# Antibody Fv design against a Mucilaginibacter NTF2 fold immunity protein

The target is an NTF2 fold immunity protein from Mucilaginibacter.

Target sequence: MKYLTFAFLILLPLFGHSQKRTLLGPKVAMDELKEALTNKKDKQVNVDKVISDKQTAIAVAEAILFKIYGKEQIINERPYEVYFVNDYWILNGTLPEKMLGGCFLIVLSAKDGKVVRLTHYK

Starting Fv, with heavy (HC) and light (LC) chains each numbered sequentially: VH: QVQLLESGAVLARPGTSVKISCKASGFILSESAIHWVKQRPGQGLEWIGGNSLIRDKKMYDPKFQGRVTITADTSTSTVFMELSSLRSEDTAVYYCARDDRGTLDYWGQGTLVTVSS VL: DIQMTQSPSSLSASVGDRVTITCKASQDIKNYLSWYQQKPEKAPKSLIYYAKRLEDGVPSRFSGSGSGTDYTLTISSLQPEDFATYYCLQQFGAPSTFGGGTKVEIK

Here is the predicted structure of the unmutated complex.
């Protein structure tokens, strides 16, 4: 009892205390948004695609889908159908043969990650 | 706003058939599933079958599979249920209902079918 | 087929009471369970979907709980308008099956 309590207190300060970060703040964030919306390319990374593989497409899709439709429901619609067509990722959920309901659909641009379509069929 | 409007009440003789319509509005039928539910007077709800138009799949309770046919006409946004070889125990209210991710979220008003000699 | 056993078949309760209705599935239905309220001569109304999610416009006194095979609908403080018959439905495996219903009578 005594030694466990002492060890717990020692570990907590070491993990929580050792790092400070410089924050740019909300004013800079608003300026960055304004610049991004005016299409200034000098601050854009030079890559062909931001979503360049299937695993990344699934991770992005799940981050969005879990929030909107609930994690448990989306996991129940695995395994997903995943297709790559003309620089778009198309993801559909699936259901067991004995179910009649629908599944999610999400379409993502591979180039910039834009959500082109997001729905759940009935 | 989502609506399901069923056809009117039917008086039928034993051995005949009935075809009930369910007109959908406020959503895209071809991307949906519609179920049919039976309720005899004073009794509980009983699932008959369903049609998932997006999955192009129909399923029926085996108790009805030989006598029930579920069809759809997406050009008129209408689903149909035909029940053949009518018997007195087919006297019931028949509901259509939309399936939304494991729930029947919108229901038709019900169609009373009365089978009498 | 997946059997749904709903209990009780009927109950009487006073306004303000906590009411609990249970449905037991013959196998794991992965939360594909919904709850419906039906008043006389009316179509059923969806209350709860995916075991725990409240439909829009349904009062917060209604809640769903459970997982696997055991599911519960709770009315935390019964109101006069809650007099109705309640049904569960599993949609995990066709044929979909309703519970037998619970008639809630006030008084």
């Amino acid at each position: 009892m005594k030694y466990l309590t002492f060890a717990f207190l020692i570990l907590l300060p070491l993990f929580g205390h050792s790092q400070k970060r410089t924050l740019l703040g909300p004013k800079v964030a608003m300026d960055e948004l304004k610049e991004a919306l005016t299409n200034k390319k000098d601050k854009q990374v030079n890559v062909d695609k931001v979503i360049s593989d299937k695993q990344t497409a699934i991770a992005v899709a799940e981050a969005i889908l879990f929030k909107i439709y609930g994690k448990e429901q989306i996991i129940n619609e695995r395994p997903y159908e995943v297709y790559f067509v003309n620089d778009y990722w198309i993801l559909n959920g699936t259901l067991p043969e004995k179910m009649l309901g629908g599944c999610f659909l999400i379409v993502l641009s591979a180039k910039d990650g834009k959500v082109v379509r997001l729905t759940h069929y009935k | 706003q989502v609506q399901l409007l069923e056809s009117g009440a039917v008086l039928a003789r034993p051995g005949t058939s009935v075809k009930i319509s369910c007109k959908a509005s406020g959503f895209i039928l071809s991307e949906s599933a519609i179920h049919w539910v039976k309720q005899r007077p004073g009794q509980g709800l009983e699932w008959i079958g369903g049609n998932s138009l997006i999955r192009d799949k129909k399923m029926y309770d085996p108790k009805f599979q030989g006598r029930v046919t579920i069809t759809a006409d997406t050009s008129t946004s209408t689903v149909f249920m035909e029940l053949s070889s009518l018997r007195s125990e087919d006297t019931a209210v028949y509901y259509c209902a939309r399936d939304d991710r494991g729930t029947l979220d919108y229901w038709g008003q019900g169609t009373l079918v009365t089978v009498s000699s | 087929d997946i059997q749904m056993t709903q209990s009780p078949s009927s109950l009487s309760a006073s306004v303000g009471d906590r009411v609990t209705i249970t449905c037991k599935a013959s196998q794991d239905i992965k939360n594909y369970l919904s709850w419906y309220q039906q008043k006389p001569e009316k179509a059923p109304k969806s209350l709860i979907y995916y075991a725990k999610r409240l439909e829009d416009g349904v009062p917060s006194r209604f809640s769903g709980s459970g997982s696997g095979t055991d599911y519960t609908l709770t009315i935390s403080s019964l109101q006069p308008e809650d007099f109705a018959t309640y049904y569960c439905l599993q949609q995990f495996g066709a044929p979909s099956t309703f519970g037998g219903g619970t008639k809630v009578e006030i008084k």

All structures and binding effects described here are computed rather than measured.

## Around target Leu100

The first candidate puts asparagine in place of HC Ser52, a CDR-H2 residue that rests against target Leu100 and hydrogen-bonds to its backbone. Predicted affinity is essentially unchanged, so the starting sequence remains the working design. Asparagine keeps both contacts and adds a bond to the backbone of target Gly101, but may largely duplicate what serine already does.

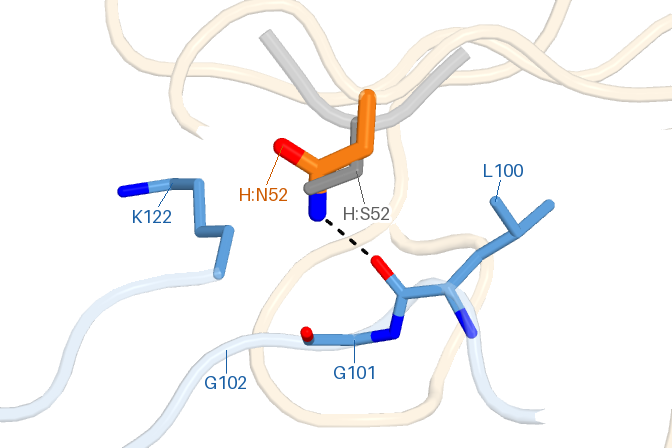
Asparagine (orange) in place of HC Ser52 (gray), with target Leu100, Gly101, Gly102 and Lys122 in blue. Dashes in these pictures mark polar contacts in a single prediction; only those that persist from model to model count as bonds in the text.

Next come valine in place of HC Ala33, which only grazes target Leu100 and Lys122, and tyrosine in place of LC Ser96, which has no stable target contact. Predicted binding is stronger, and both changes enter the working design. Valine packs against target Leu100 while tyrosine hydrogen-bonds to its backbone, although HC Asp100 loses its salt bridge to target Lys122. Enclosing the leucine from both chains probably explains the gain, but neither change can be credited alone.

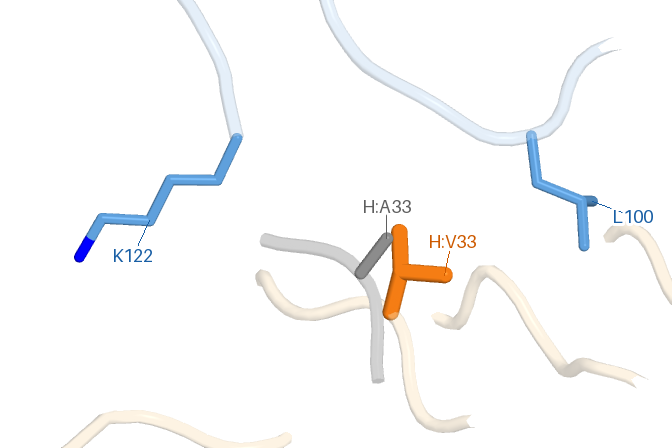
Valine in place of HC Ala33, beside target Leu100 and Lys122.

Threonine is then tried in place of HC Gly50, which lies just within reach of target Leu100. Predicted affinity is far lower, and glycine stays. The complex has no reliable modelled pose, so crowding around the leucine is only a possible explanation.

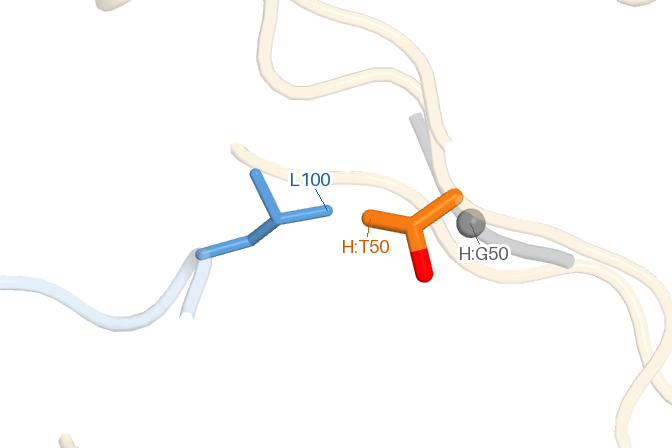
Threonine in place of HC Gly50, with target Leu100.

## CDR-H3 and target His120

HC Arg101 lies against target His120, and this candidate has tyrosine in its place. The change is predicted to be harmless but brings no gain, so it is set aside. Tyrosine packs against the same histidine, suggesting that positive charge is unnecessary here.

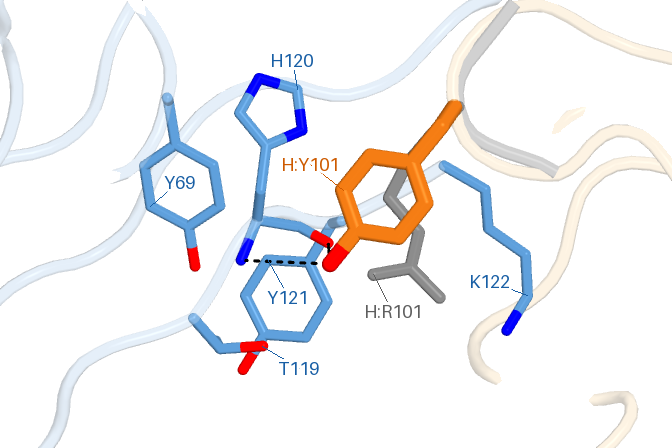
Tyrosine in place of HC Arg101, among target Tyr69, His120, Tyr121 and Lys122.

Serine in place of HC Arg101 shortens that same neighbour of target His120. Predicted binding is again about level, and arginine is retained. Serine only brushes target His120 and Lys122, so packing from this position appears to contribute little.

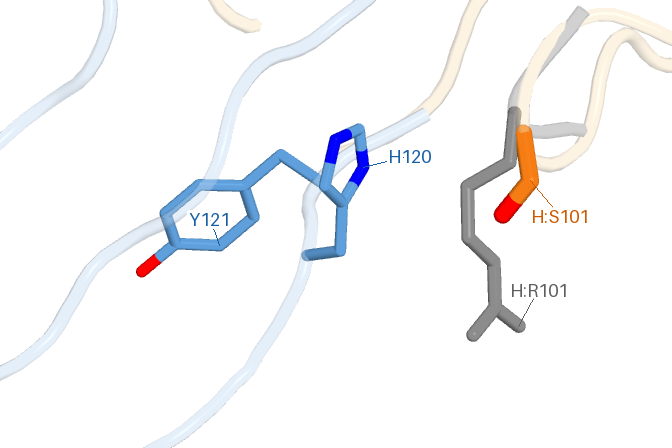
Serine in place of HC Arg101, near target His120 and Tyr121.

## CDR-H2 and the light-chain contacts

One candidate combines tryptophan in place of HC Lys57 with asparagine in place of LC Arg53. The lysine bonds to the backbone of target Glu97 and touches target Leu100, while the arginine hydrogen-bonds to target Gln73 and the backbone of target Tyr69. Together the changes are expected to hurt, and neither is kept. Tryptophan preserves the backbone bond but leaves the leucine, and asparagine makes no lasting contact. Either loss could be responsible.

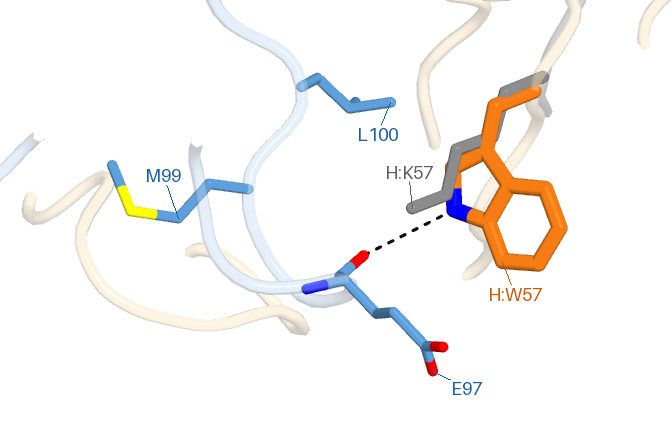
Tryptophan in place of HC Lys57, with target Glu97, Met99 and Leu100.

Leucine in place of HC Gly50 puts a hydrophobic side chain where glycine skims target Leu100. This is predicted to weaken binding greatly and is dropped. No dependable pose emerges, but similar results for polar threonine and nonpolar leucine suggest a lack of room, or a backbone shape that needs glycine.

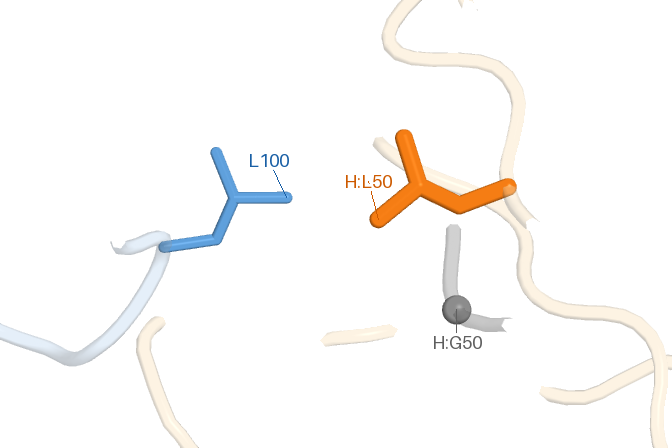
Leucine in place of HC Gly50, with target Leu100.

Asparagine in place of HC Ser52 comes up again, now in a working design where serine touches target Leu100 without hydrogen-bonding to it. Predicted affinity is higher, and the change is carried forward. Asparagine bonds to the leucine's backbone, while HC Lys57 trades its leucine contact for a bond to the backbone of target Met99. With HC Val33 and LC Tyr96 present, the longer amide plausibly supplies a bond that serine no longer makes, so the same change can have a different value in new surroundings.

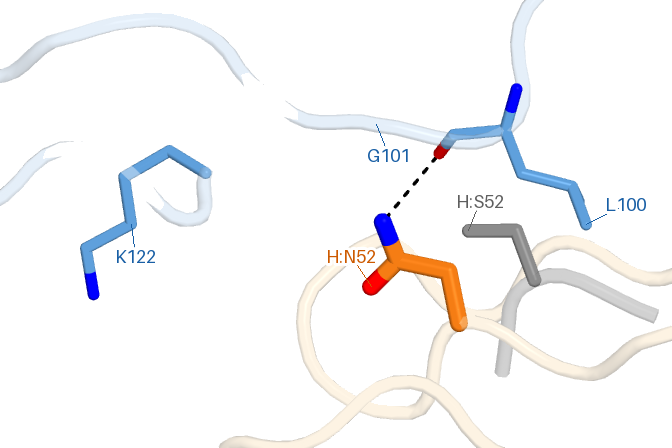
Asparagine in place of HC Ser52, beside target Leu100, Gly101 and Lys122.

In CDR-L3, lysine goes in place of LC Ala94 and serine in place of LC Tyr96. The alanine shares a backbone-to-backbone hydrogen bond with target Lys98, and the tyrosine both touches target Leu100 and bonds to its backbone. Predicted binding is weaker, so the working design stands. Both bonds disappear, with the new lysine scarcely reaching target Lys98 and serine out of steady contact. Lost grip on this loop is the likely cause, perhaps with repulsion between the lysines, though the two changes cannot be separated.

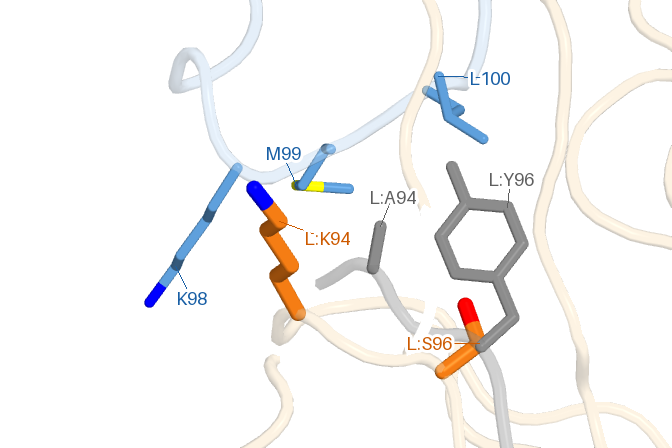
Serine in place of LC Tyr96 and lysine in place of LC Ala94, with target Lys98, Met99 and Leu100.

The next candidate carries tyrosine in place of HC Ile54, which sits against target Tyr121 and Lys122. Predicted affinity hardly moves, and isoleucine remains. Tyrosine keeps only the lysine contact, HC Glu31 gains salt bridges to target Arg117 and Lys122, and LC Lys30 loses its backbone bond to target Asn76. These shifts may roughly cancel.

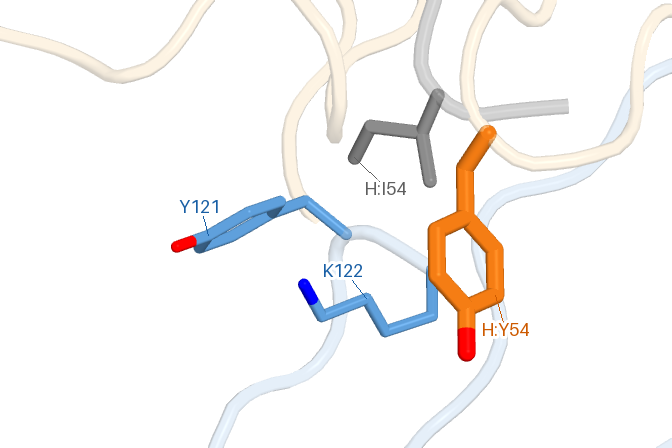
Tyrosine in place of HC Ile54, next to target Tyr121 and Lys122.

## CDR-L1, CDR-L2 and the target's helical face

Phenylalanine in place of LC Tyr32 removes the hydroxyl from a ring that lies against target Asn76 and Met99. The change is predicted to be harmful and is not adopted. The ring keeps both contacts, so direct packing does not explain the result. Nearby, the bond from the LC Lys30 backbone to target Asn76 is lost, but that also happens in the previous candidate without a net penalty.

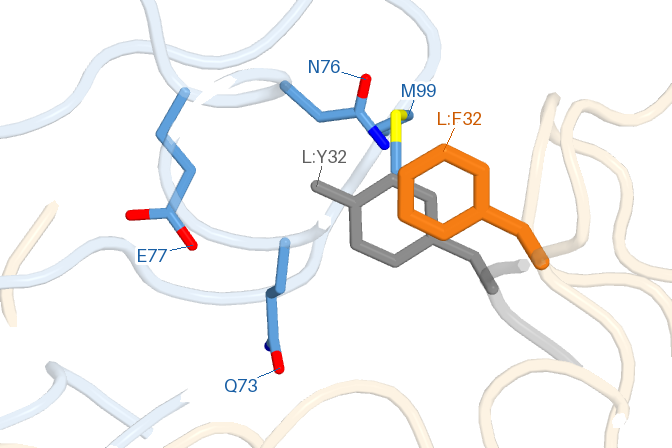
Phenylalanine in place of LC Tyr32, among target Gln73, Asn76, Glu77 and Met99.

Glutamine in place of LC Lys30 is paired with threonine in place of LC Arg53. The lysine's backbone bonds to target Asn76, while the arginine leans on target Tyr69 and bonds to its backbone and to target Gln73. Predicted affinity is lower, and both changes are discarded. Glutamine retains the backbone bond, whereas threonine has no steady contact. Both candidates that shorten LC Arg53 lose its bonds, which suggests that its reach matters, although neither isolates it.

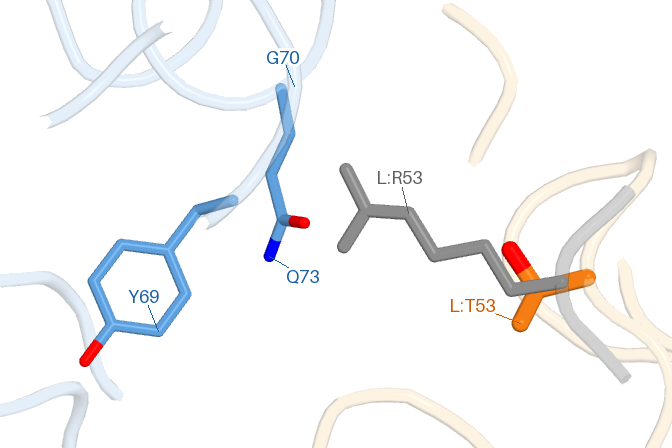
Threonine in place of LC Arg53, with target Tyr69, Gly70 and Gln73.

Arginine is tried in place of LC Asn31, a hydrogen-bond partner of target Glu72. The predicted effect is neutral, and asparagine stays. Arginine forms a salt bridge with the glutamate, but the cost of desolvating and ordering a long side chain may offset the attraction.

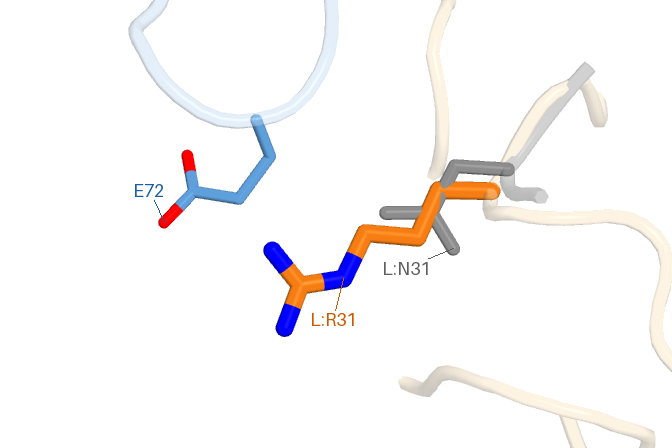
Arginine in place of LC Asn31, with target Glu72.

Another candidate has phenylalanine in place of LC Tyr50, which packs against target Gln73 and hydrogen-bonds to its backbone and to target Asn76. This is predicted to strengthen binding and joins the working design. The hydrogen bonds go, but the ring now lies across target Glu72 and Gln73, and LC Phe92 meets target Met99. Without a hydroxyl to satisfy, the ring may settle more comfortably on the helix.

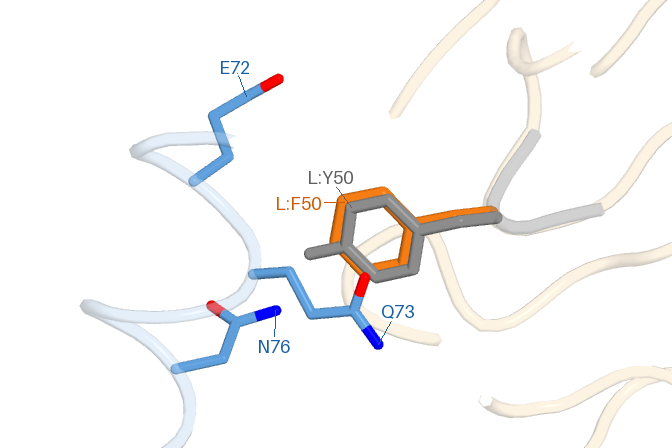
Phenylalanine in place of LC Tyr50, beside target Glu72, Gln73 and Asn76.

Threonine in place of LC Asn31, now only just touching target Glu72, comes with tryptophan in place of LC Phe50, which covers target Glu72 and Gln73. The pair is expected to hurt and is left out. Threonine makes only marginal contacts, and tryptophan reaches target Tyr69, Gln73 and His120. Meanwhile HC Val33 and HC Asn52 stop packing against target Leu100, and HC Ile54 leaves target Lys122. The larger ring may shift the whole interface, though it is not tested alone.

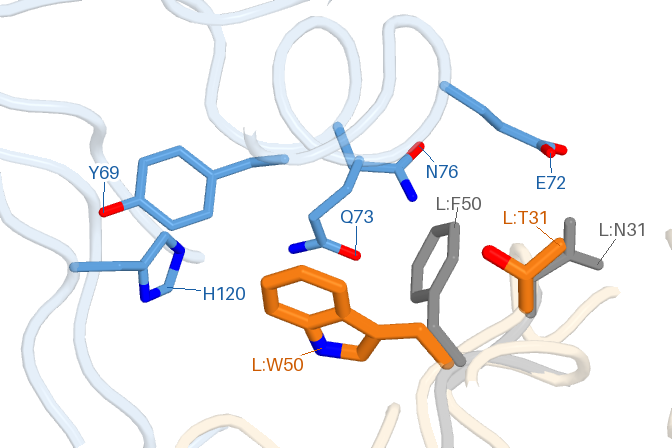
Tryptophan in place of LC Phe50 and threonine in place of LC Asn31, with target Tyr69, Glu72, Gln73, Asn76 and His120.

## The whole interface

The best design overall carries HC Val33, HC Asn52, LC Phe50 and LC Tyr96. Its predicted binding is far stronger than that of the starting Fv, with moderate confidence in the modelled interface.

Final sequence: VH: QVQLLESGAVLARPGTSVKISCKASGFILSESVIHWVKQRPGQGLEWIGGNNLIRDKKMYDPKFQGRVTITADTSTSTVFMELSSLRSEDTAVYYCARDDRGTLDYWGQGTLVTVSS VL: DIQMTQSPSSLSASVGDRVTITCKASQDIKNYLSWYQQKPEKAPKSLIYFAKRLEDGVPSRFSGSGSGTDYTLTISSLQPEDFATYYCLQQFGAPYTFGGGTKVEIK

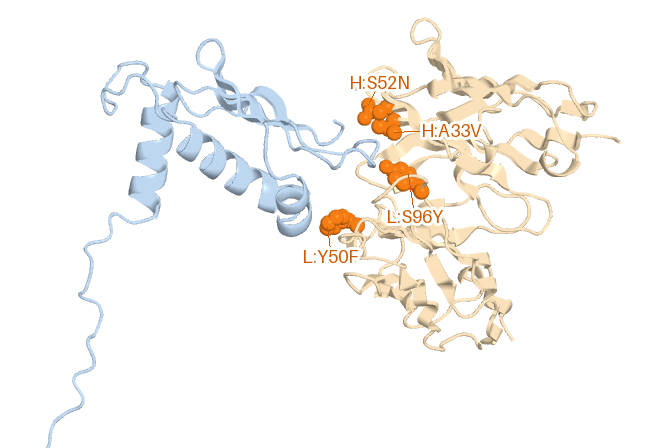
The final complex, with the target pale blue, the binder pale orange and the side chains that differ from the start as orange spheres.

The predictions favor a binder that surrounds target Leu100 with nonpolar surface while hydrogen-bonding to the backbone of its loop. HC Val33 and HC Met59 provide packing, HC Asn52, HC Lys57 and LC Tyr96 combine packing with hydrogen bonds, and the LC Ala94 backbone pairs with target Lys98. On the helical face, they favor phenylalanine at LC position 50, tyrosine at LC position 32 and probably a long hydrogen-bond donor such as LC Arg53. Each aromatic hydroxyl therefore needs judging in its own setting.

HC positions 54 and 101 and LC position 31 tolerate the alternatives tried, without predicted gain. The predictions argue most strongly against replacing HC Gly50 and, less certainly because the changes come in pairs, against shortening LC Arg53 or LC Tyr96, lysine at LC position 94, and tryptophan at HC position 57 or LC position 50.